The starting design was a 126-residue nanobody against a VapC family toxin from a Treponema sp. type II toxin-antitoxin system.

Target: MNDIISNKTHRIALDTNFLVDLDITVSPRHEKVLSILNDLGKSKSEIFITEDALLEYIHVVTDAKRFPNPFSIKMALERIRYINNHPHFTILHSDQDDFEICMQWIQKYNLGRKRLTDTMMAATYFNNGITELWTANANDFEIFDCFDIKSTV

Starting design: EVQLVESGGGLVQPGGSLRLSCAASGFRFHSRIAIHWVRRAPGKGEELVARIDPEDGATYYADSVKGRFTISADISKNTAYLQMNSLRVEDTAVYYCARARVVKSKLGTSYHIQHWGQGTLVTVSS

Co-folded model of the target and the binder:
């Protein structure tokens, strides 16, 4: 059956690496993700990000093994507060139905321990009908066969 | 397994009334779920007839049915209803119950329909 409620607002999902590339300005993808974000702001797109992706963001940007000058926890939390207060960003919360889809995908595709967070994020976006996904890791999400994947590479 | 079973359809004369029921199983009504009534007339597309949003308590009605139809839900029976009064020939359709995820953003509320019932036929004829 067709989607009866026409939503004129363009809705997009972000992978964790989009936010990391935005905030780690020496990233080779920084300028591209900044340009994408500016275009999305002009079109008044709704930007969704899951709780799992935000927790992974904190884990990545504070990791001294990844960066010589990592973010402090305080800096990372201030960025999340900014996102939470931004009119075009919505933090998307997972529920039991989303988790069930995640577990089904882990089993169906025989996914290992490194894919758990990505799969929970993906299941949450899918079950909320938000399927345009921006990521630097397009190959990781092709397997689910339900996203319009946009590469930041 | 989520299921929605519609009942209460039938043949009725113009000006008459029917009450449709949508019995839900595999989930309980709660604030992140909205129940829709959608109809499809012969040879036509789908039309959203009514919606009830348990989080806001809000209802929506298509202009074509406003004032004549009333959507409601009985949480204890896990059942939604569509009371249809002052029926017209153009109300003839298969009526579907649908469950949607309520998706709230700072720009507004949208709905993603996840599950459909099988439908119940309403025929309004002299």
């Amino acid at each position: 059956m067709n989607d009866i409620i026409s939503n004129k607002t363009h809705r997009i999902a972000l992978d964790t690496n989009f936010l990391v590339d935005l905030d780690i300005t020496v990233s080779p993808r920084h300028e591209k993700v900044l340009s994408i974000l500016n275009d999305l702001g002009k079109s008044k797109s709704e930007i969704f990000i899951t709780e799992d992706a935000l927790l992974e963001y904190i884990h990545v940007v504070t990791d001294a093994k990844r960066f010589p000058n990592p973010f402090s926890i305080k800096m990372a939390l201030e960025r999340i507060r900014y996102i939470n207060n931004h009119p075009h960003f919505t933090i998307l919360h997972s529920d039991q139905d989303d988790f069930e889809i995640c577990m089904q995908w882990i089993q169906k595709y025989n996914l290992g321990r490194k894919r758990l967070t990505d799969t929970m994020m993906a299941a949450t976006y899918f079950n909320n009908g938000i399927t345009e996904l921006w990521t630097a890791n397009a190959n990781d999400f092709e397997i689910f066969d339900c996203f319009d994947i946009k590469s930041t590479v | 397994e989520v299921q929605l079973v519609e009942s209460g359809g039938g043949l009725v004369q113009p000006g008459g009334s029917l009450r449709l029921s949508c019995a839900a199983s595999g989930f309980r009504f709660h604030s992140r779920i909205a129940i829709h009534w959608v109809r499809r007339a012969p040879g036509k597309g789908e039309e959203l007839v009514a919606r009830i949003d348990p989080e806001d308590g809000a209802t929506y009605y298509a202009d074509s049915v406003k004032g004549r139809f009333t959507i409601s839900a009985d949480i204890s029976k896990n059942t939604a209803y569509l009371q249809m009064n002052s029926l017209r020939v153009e109300d003839t359709a298969v009526y579907y119950c649908a469950r949607a995820r309520v998706v709230k953003s700072k720009l507004g509320t949208s709905y993603h329909i996840q599950h459909w019932g099988q439908g119940t036929l309403v025929t309004v004829s002299s």

Numbering is sequential along each chain, without an antibody scheme. The binder's CDR3 made most of the interface, reaching the target's strands at Glu46 and Phe48, its His86 loop, an acidic patch (Asp95, Asp97, Asp98) and a helix end at Asn128. Framework residues covered the target's N-terminus. All structures and outcomes here were computed, and none was confirmed by experiment.

## Mutant 1: V103I, H112L

Binder Val103 rested on target Phe48, and binder His112 on target Asn128 and Gly129. Introducing V103I and H112L gave looser predicted binding than the start. The isoleucine kept its partner while the leucine only grazed the target, making H112L the likelier cause.

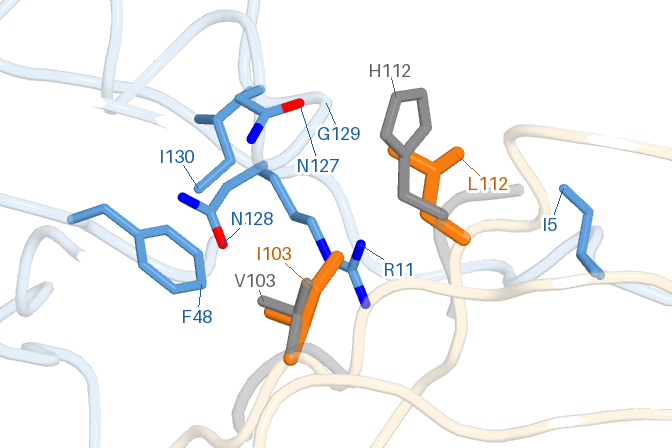
H112L and V103I near target Asn128 and Phe48, with old side chains gray, new ones orange and target residues blue. The close-ups each come from a single predicted structure, whose polar contacts are dashed; the text follows the consensus of the predictions, so the two can differ.

## Mutant 2: R99H, K106F

Binder Arg99 formed a salt bridge with target Asp97, and binder Lys106 hydrogen-bonded to the target backbone at Asn84, His86 and Phe89. R99H and K106F yielded a far looser predicted binder, with no reliable pose. Phenylalanine cannot donate those hydrogen bonds and histidine is mostly uncharged, so either could have contributed.

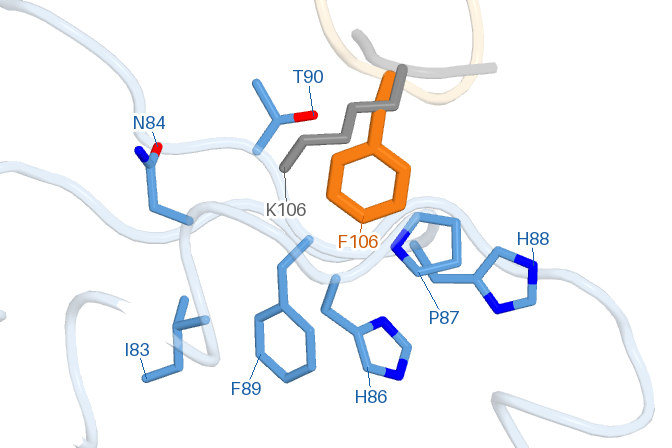
K106F overlaid on the earlier pose, beside target Asn84, His86 and Phe89.

## Mutant 3: R32K, R101L, S110I, Y111L

Binder Arg32 bonded to the target's His93 backbone, Arg101 to target Asp95, Asp98 and Asn128, and Ser110 to target Arg11; binder Tyr111 made little contact. This mutant was a much worse predicted binder than the start. It could not be placed confidently, perhaps because hydrophobic side chains replaced polar links.

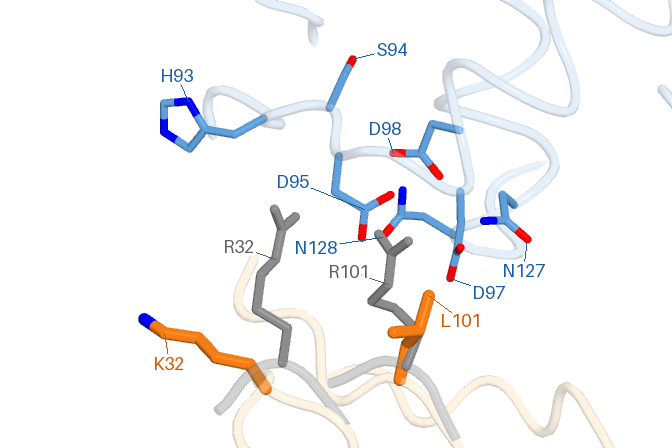
R101L and R32K overlaid on the earlier pose, near target His93, Asp95 and Asp98.

## Mutant 4: R51L, H112S

Binder Arg51 had no steady partner, while His112 lay against target Asn128 and Gly129. Together, R51L and H112S impaired predicted binding. The leucine brushed target Ile5, and the serine traded packing on target Gly129 for a backbone hydrogen bond, possibly a poor substitute for the ring.

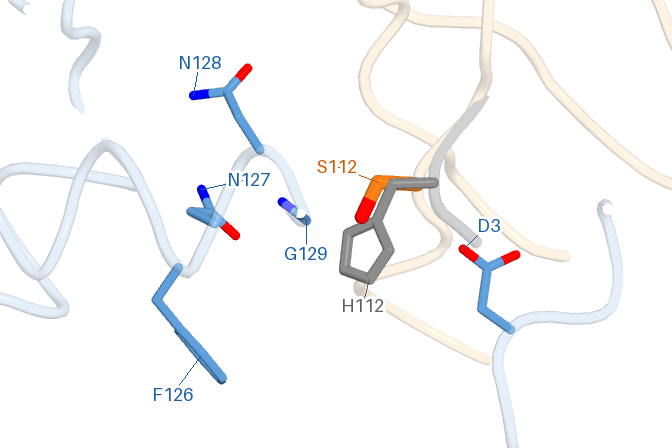
H112S beside target Asn128 and Gly129.

## Mutant 5: P54L, G108R

Binder Pro54 made no lasting contact, and Gly108 only skimmed target Glu46. The mutant showed improved predicted binding and became the current lead. Binder Arg108 formed a salt bridge with target Glu46 and a hydrogen bond with target Thr9, while binder Arg32 gained a bridge to target Asp95. The leucine found no partner, so the new arginine probably mattered more, though it was not tested alone.

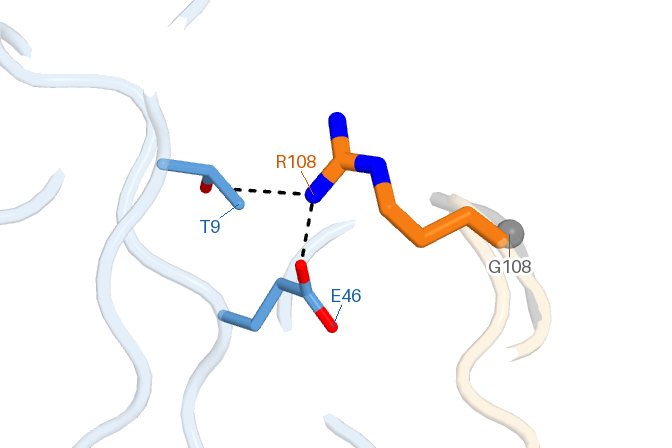
G108R beside target Thr9 and Glu46.

## Mutant 6: A34V, L107M

Binder Ala34 lacked steady contacts, and Leu107 packed against target Glu46 and His88. The model suggested that A34V and L107M left affinity about where it was, and they were not kept. The methionine also reached target Lys44, but binder Arg32 lost its backbone bond and binder Arg108 sat near the like-charged target Arg11, perhaps cancelling any gain.

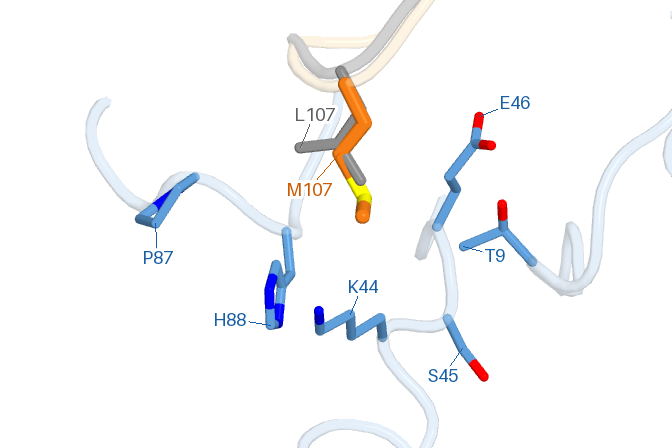
L107M near target Lys44, Glu46 and His88.

## Mutant 7: K106S, H112N

In the current lead, Lys106 bonded to the target backbone at Ile83, Asn84, His86 and Phe89, and His112 covered target Asn128 and Gly129. With K106S and H112N, predicted binding was far looser. The asparagine kept that packing and added a hydrogen bond, but the serine bonded only to target Pro87. Lysine's long, charged side chain suits the carbonyls exposed at a helix end, and losing it was probably the main cost.

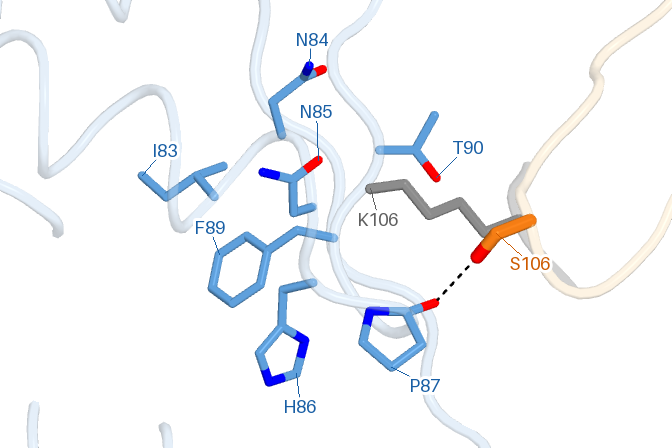
K106S near target Asn84, His86 and Pro87.

## Mutant 8: K106A, H112A

K106A and H112A trimmed the binder's backbone-gripping lysine and its histidine on target Asn128. They yielded a far looser predicted binder with no dependable pose. A methyl side chain presumably could fill neither role.

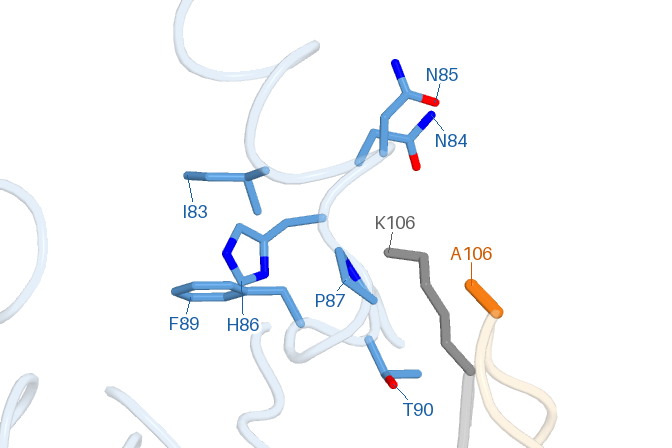
K106A beside target Ile83, Asn84 and His86.

## Mutant 9: I33Y, A34V, D53S, L107M

Binder Ile33, Ala34 and Asp53 had no regular partners, while Leu107 touched target Glu46 and His88. The mutant was a better predicted binder than the current lead and replaced it. Binder Tyr33 packed against and hydrogen-bonded to target Asp97, which binder Arg32 now also bridged, and the methionine reached target Lys44. Since A34V with L107M had been neutral, the tyrosine was the likeliest source, although D53S could have contributed.

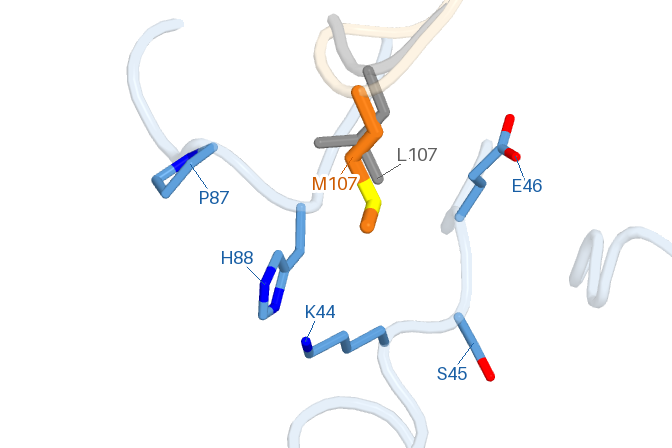
L107M beside target Lys44, Glu46 and His88.

## Mutant 10: R101T, M107Y, S110W, H112Y

Binder Arg101 held the acidic patch, Met107 lay on target Lys44, Glu46 and His88, Ser110 bonded to target Arg11, and His112 covered target Asn128. These mutations severely impaired predicted binding. The threonine made no salt bridges, the pose shifted, and binder Val103 and Ser105 left target Phe48 and Glu46. Lost charge and added aromatic bulk may both have displaced the loop.

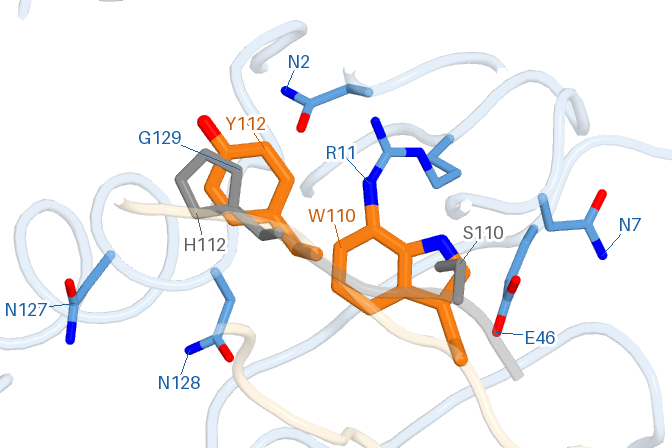
H112Y and S110W near target Asn128 and Arg11.

## Mutant 11: Y33Q, S105R

Binder Tyr33 engaged target Asp97, while Ser105 hydrogen-bonded to target Glu46 beside Phe48. The mutant showed sharply reduced predicted binding, and its placement was uncertain. Arginine may have been too large for the serine's site despite the nearby acid, and losing the tyrosine could have added to the cost.

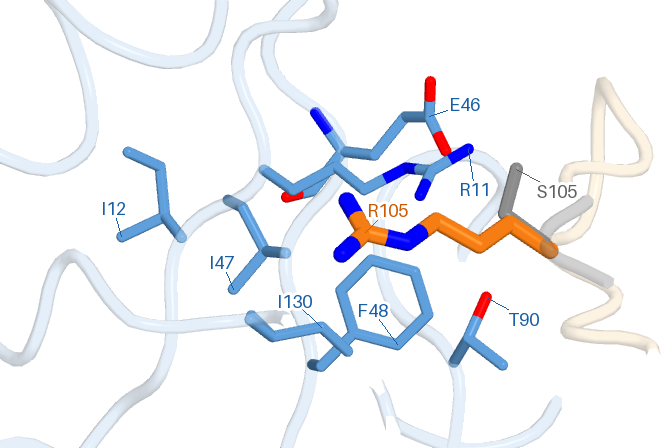
S105R overlaid on the earlier pose, near target Arg11, Glu46 and Phe48.

## Mutant 12: R32G, Y33I, M107R, R108G

Binder Arg32 and Tyr33 held target Asp97, while Met107 and Arg108 both met target Glu46. The model suggested that these mutations left affinity lower than before. Binder Arg107 bonded to the target's Lys44 backbone, but the other three positions lost their contacts, which probably outweighed it.

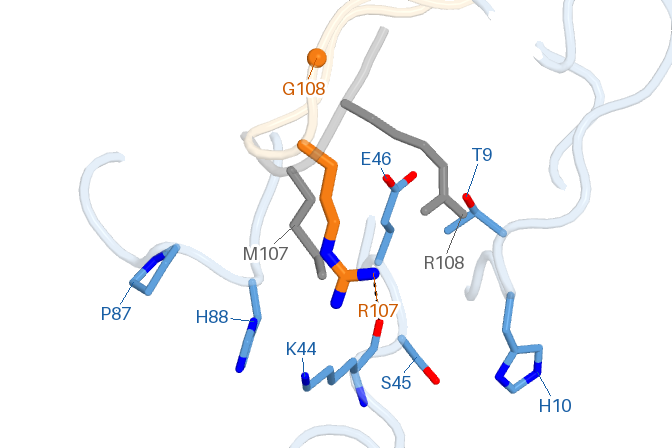
M107R and R108G near target Thr9, Lys44 and Glu46.

## Mutant 13: S105L, R108T

Binder Ser105 and Arg108 shared target Glu46, through a hydrogen bond and a salt bridge respectively. Introducing S105L and R108T gave much looser predicted binding and no trustworthy pose. Depriving that carboxylate of both partners was a plausible cause, as was crowding by leucine.

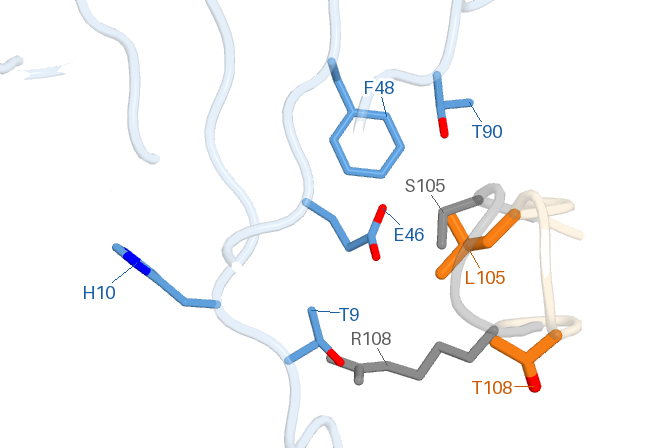
S105L and R108T near target Thr9, Glu46 and Phe48.

## Mutant 14: A58D, A100G

Neither binder alanine, Ala58 in CDR2 or Ala100 in CDR3, touched the target consistently. A58D and A100G yielded a tighter predicted binder, which became the current lead. Neither new residue made steady contact, and binder Arg108 lost its hydrogen bond to target Thr9, so the contacts did not explain the gain.

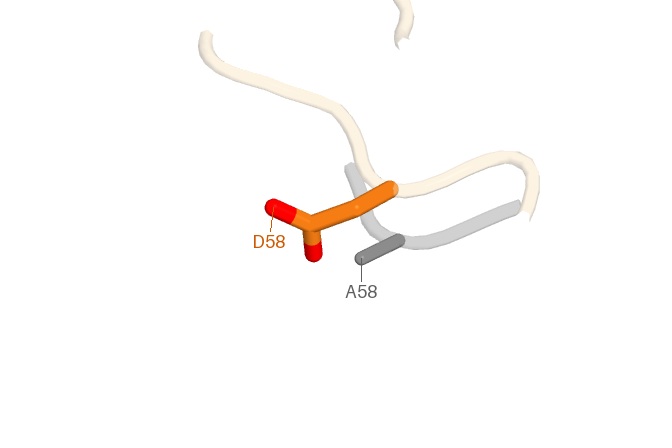
A58D, with no target residue close enough to draw.

## Mutant 15: Y33Q, R101S, S110N, I113E

Binder Tyr33 and Arg101 engaged the acidic patch, Ser110 bonded to target Arg11, and binder Ile113 had no stable partner. The mutant was a far worse predicted binder than the current lead. No clear pose emerged, possibly because two of the patch's partners were replaced at once.

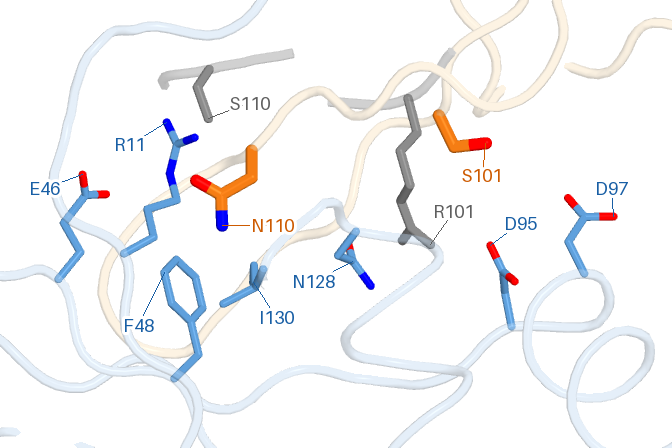
R101S and S110N overlaid on the earlier pose, near target Asp95 and Arg11.

## Mutant 16: Y33H, R101N, R108E, H112T

Binder Tyr33 and Arg101 faced the target's aspartates, Arg108 paired with target Glu46, and His112 lay on target Asn128. The four mutations greatly impaired predicted binding. The pose shifted, and although the new histidine and threonine kept contacts, binder Asn101 made no salt bridges and binder Glu108 sat near target Glu46. Lost attraction and new repulsion were the likely reasons.

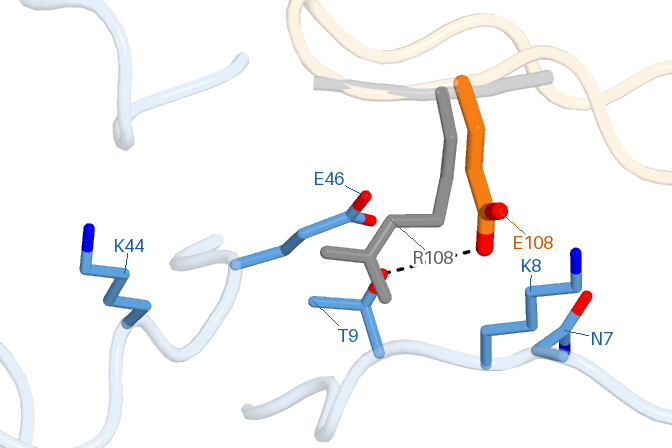
R108E near target Thr9, Lys44 and Glu46.

## Mutant 17: R101N, V103N

Binder Arg101 bridged target Asp95 and Asp98, and Val103 packed against target Phe48 and Asn128. The mutant showed greatly reduced predicted binding, without a settled pose. Asparagine probably offered neither the charge for the acids nor a hydrophobic surface for the ring.

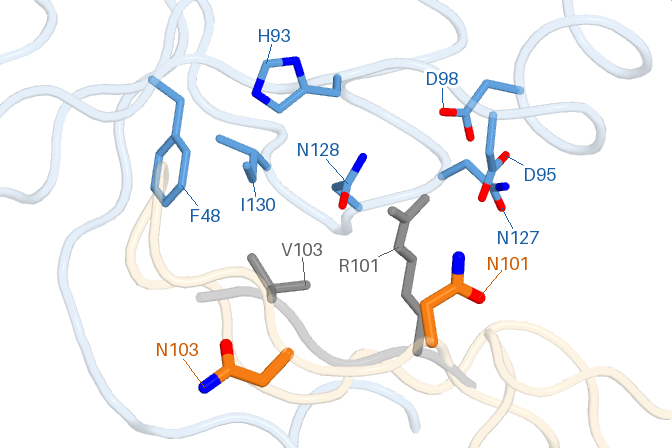
R101N and V103N overlaid on the earlier pose, near target Phe48, Asp95 and Asp98.

## The final design and what the target wants

Mutant 14 was the best design, predicted to bind far better than the start. It carried I33Y, A34V, D53S, P54L, A58D, A100G, L107M and G108R.

Final design: EVQLVESGGGLVQPGGSLRLSCAASGFRFHSRYVIHWVRRAPGKGEELVARISLEDGDTYYADSVKGRFTISADISKNTAYLQMNSLRVEDTAVYYCARGRVVKSKMRTSYHIQHWGQGTLVTVSS

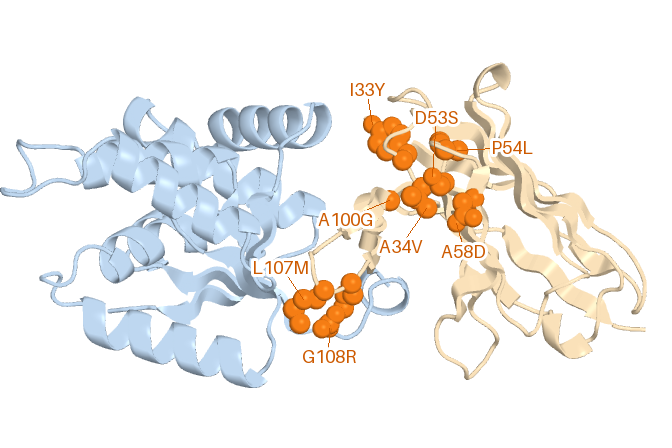
The final complex, with the target pale blue, the binder pale orange and side chains that differ from the start as orange spheres.

The predictions favored long, positive side chains at three binder positions: Arg101 for target Asp95 and Asp98, Lys106 for the backbone around target His86, and Arg108 for target Glu46. In CDR1, they favored Arg32 and Tyr33 as partners for target Asp97. Between these anchors, the preferred binder kept a hydrophobic Val103 on target Phe48, small hydrogen-bonding serines at 105 and 110, and the His112 ring against target Asn128 and Gly129. Binder position 107 accepted leucine or methionine.

The predictions disfavored mutants that removed those positive charges, put an acid beside target Glu46, enlarged binder Ser105 or loaded CDR3 with aromatics. Every mutant combined mutations, so the role of each single position remains an inference.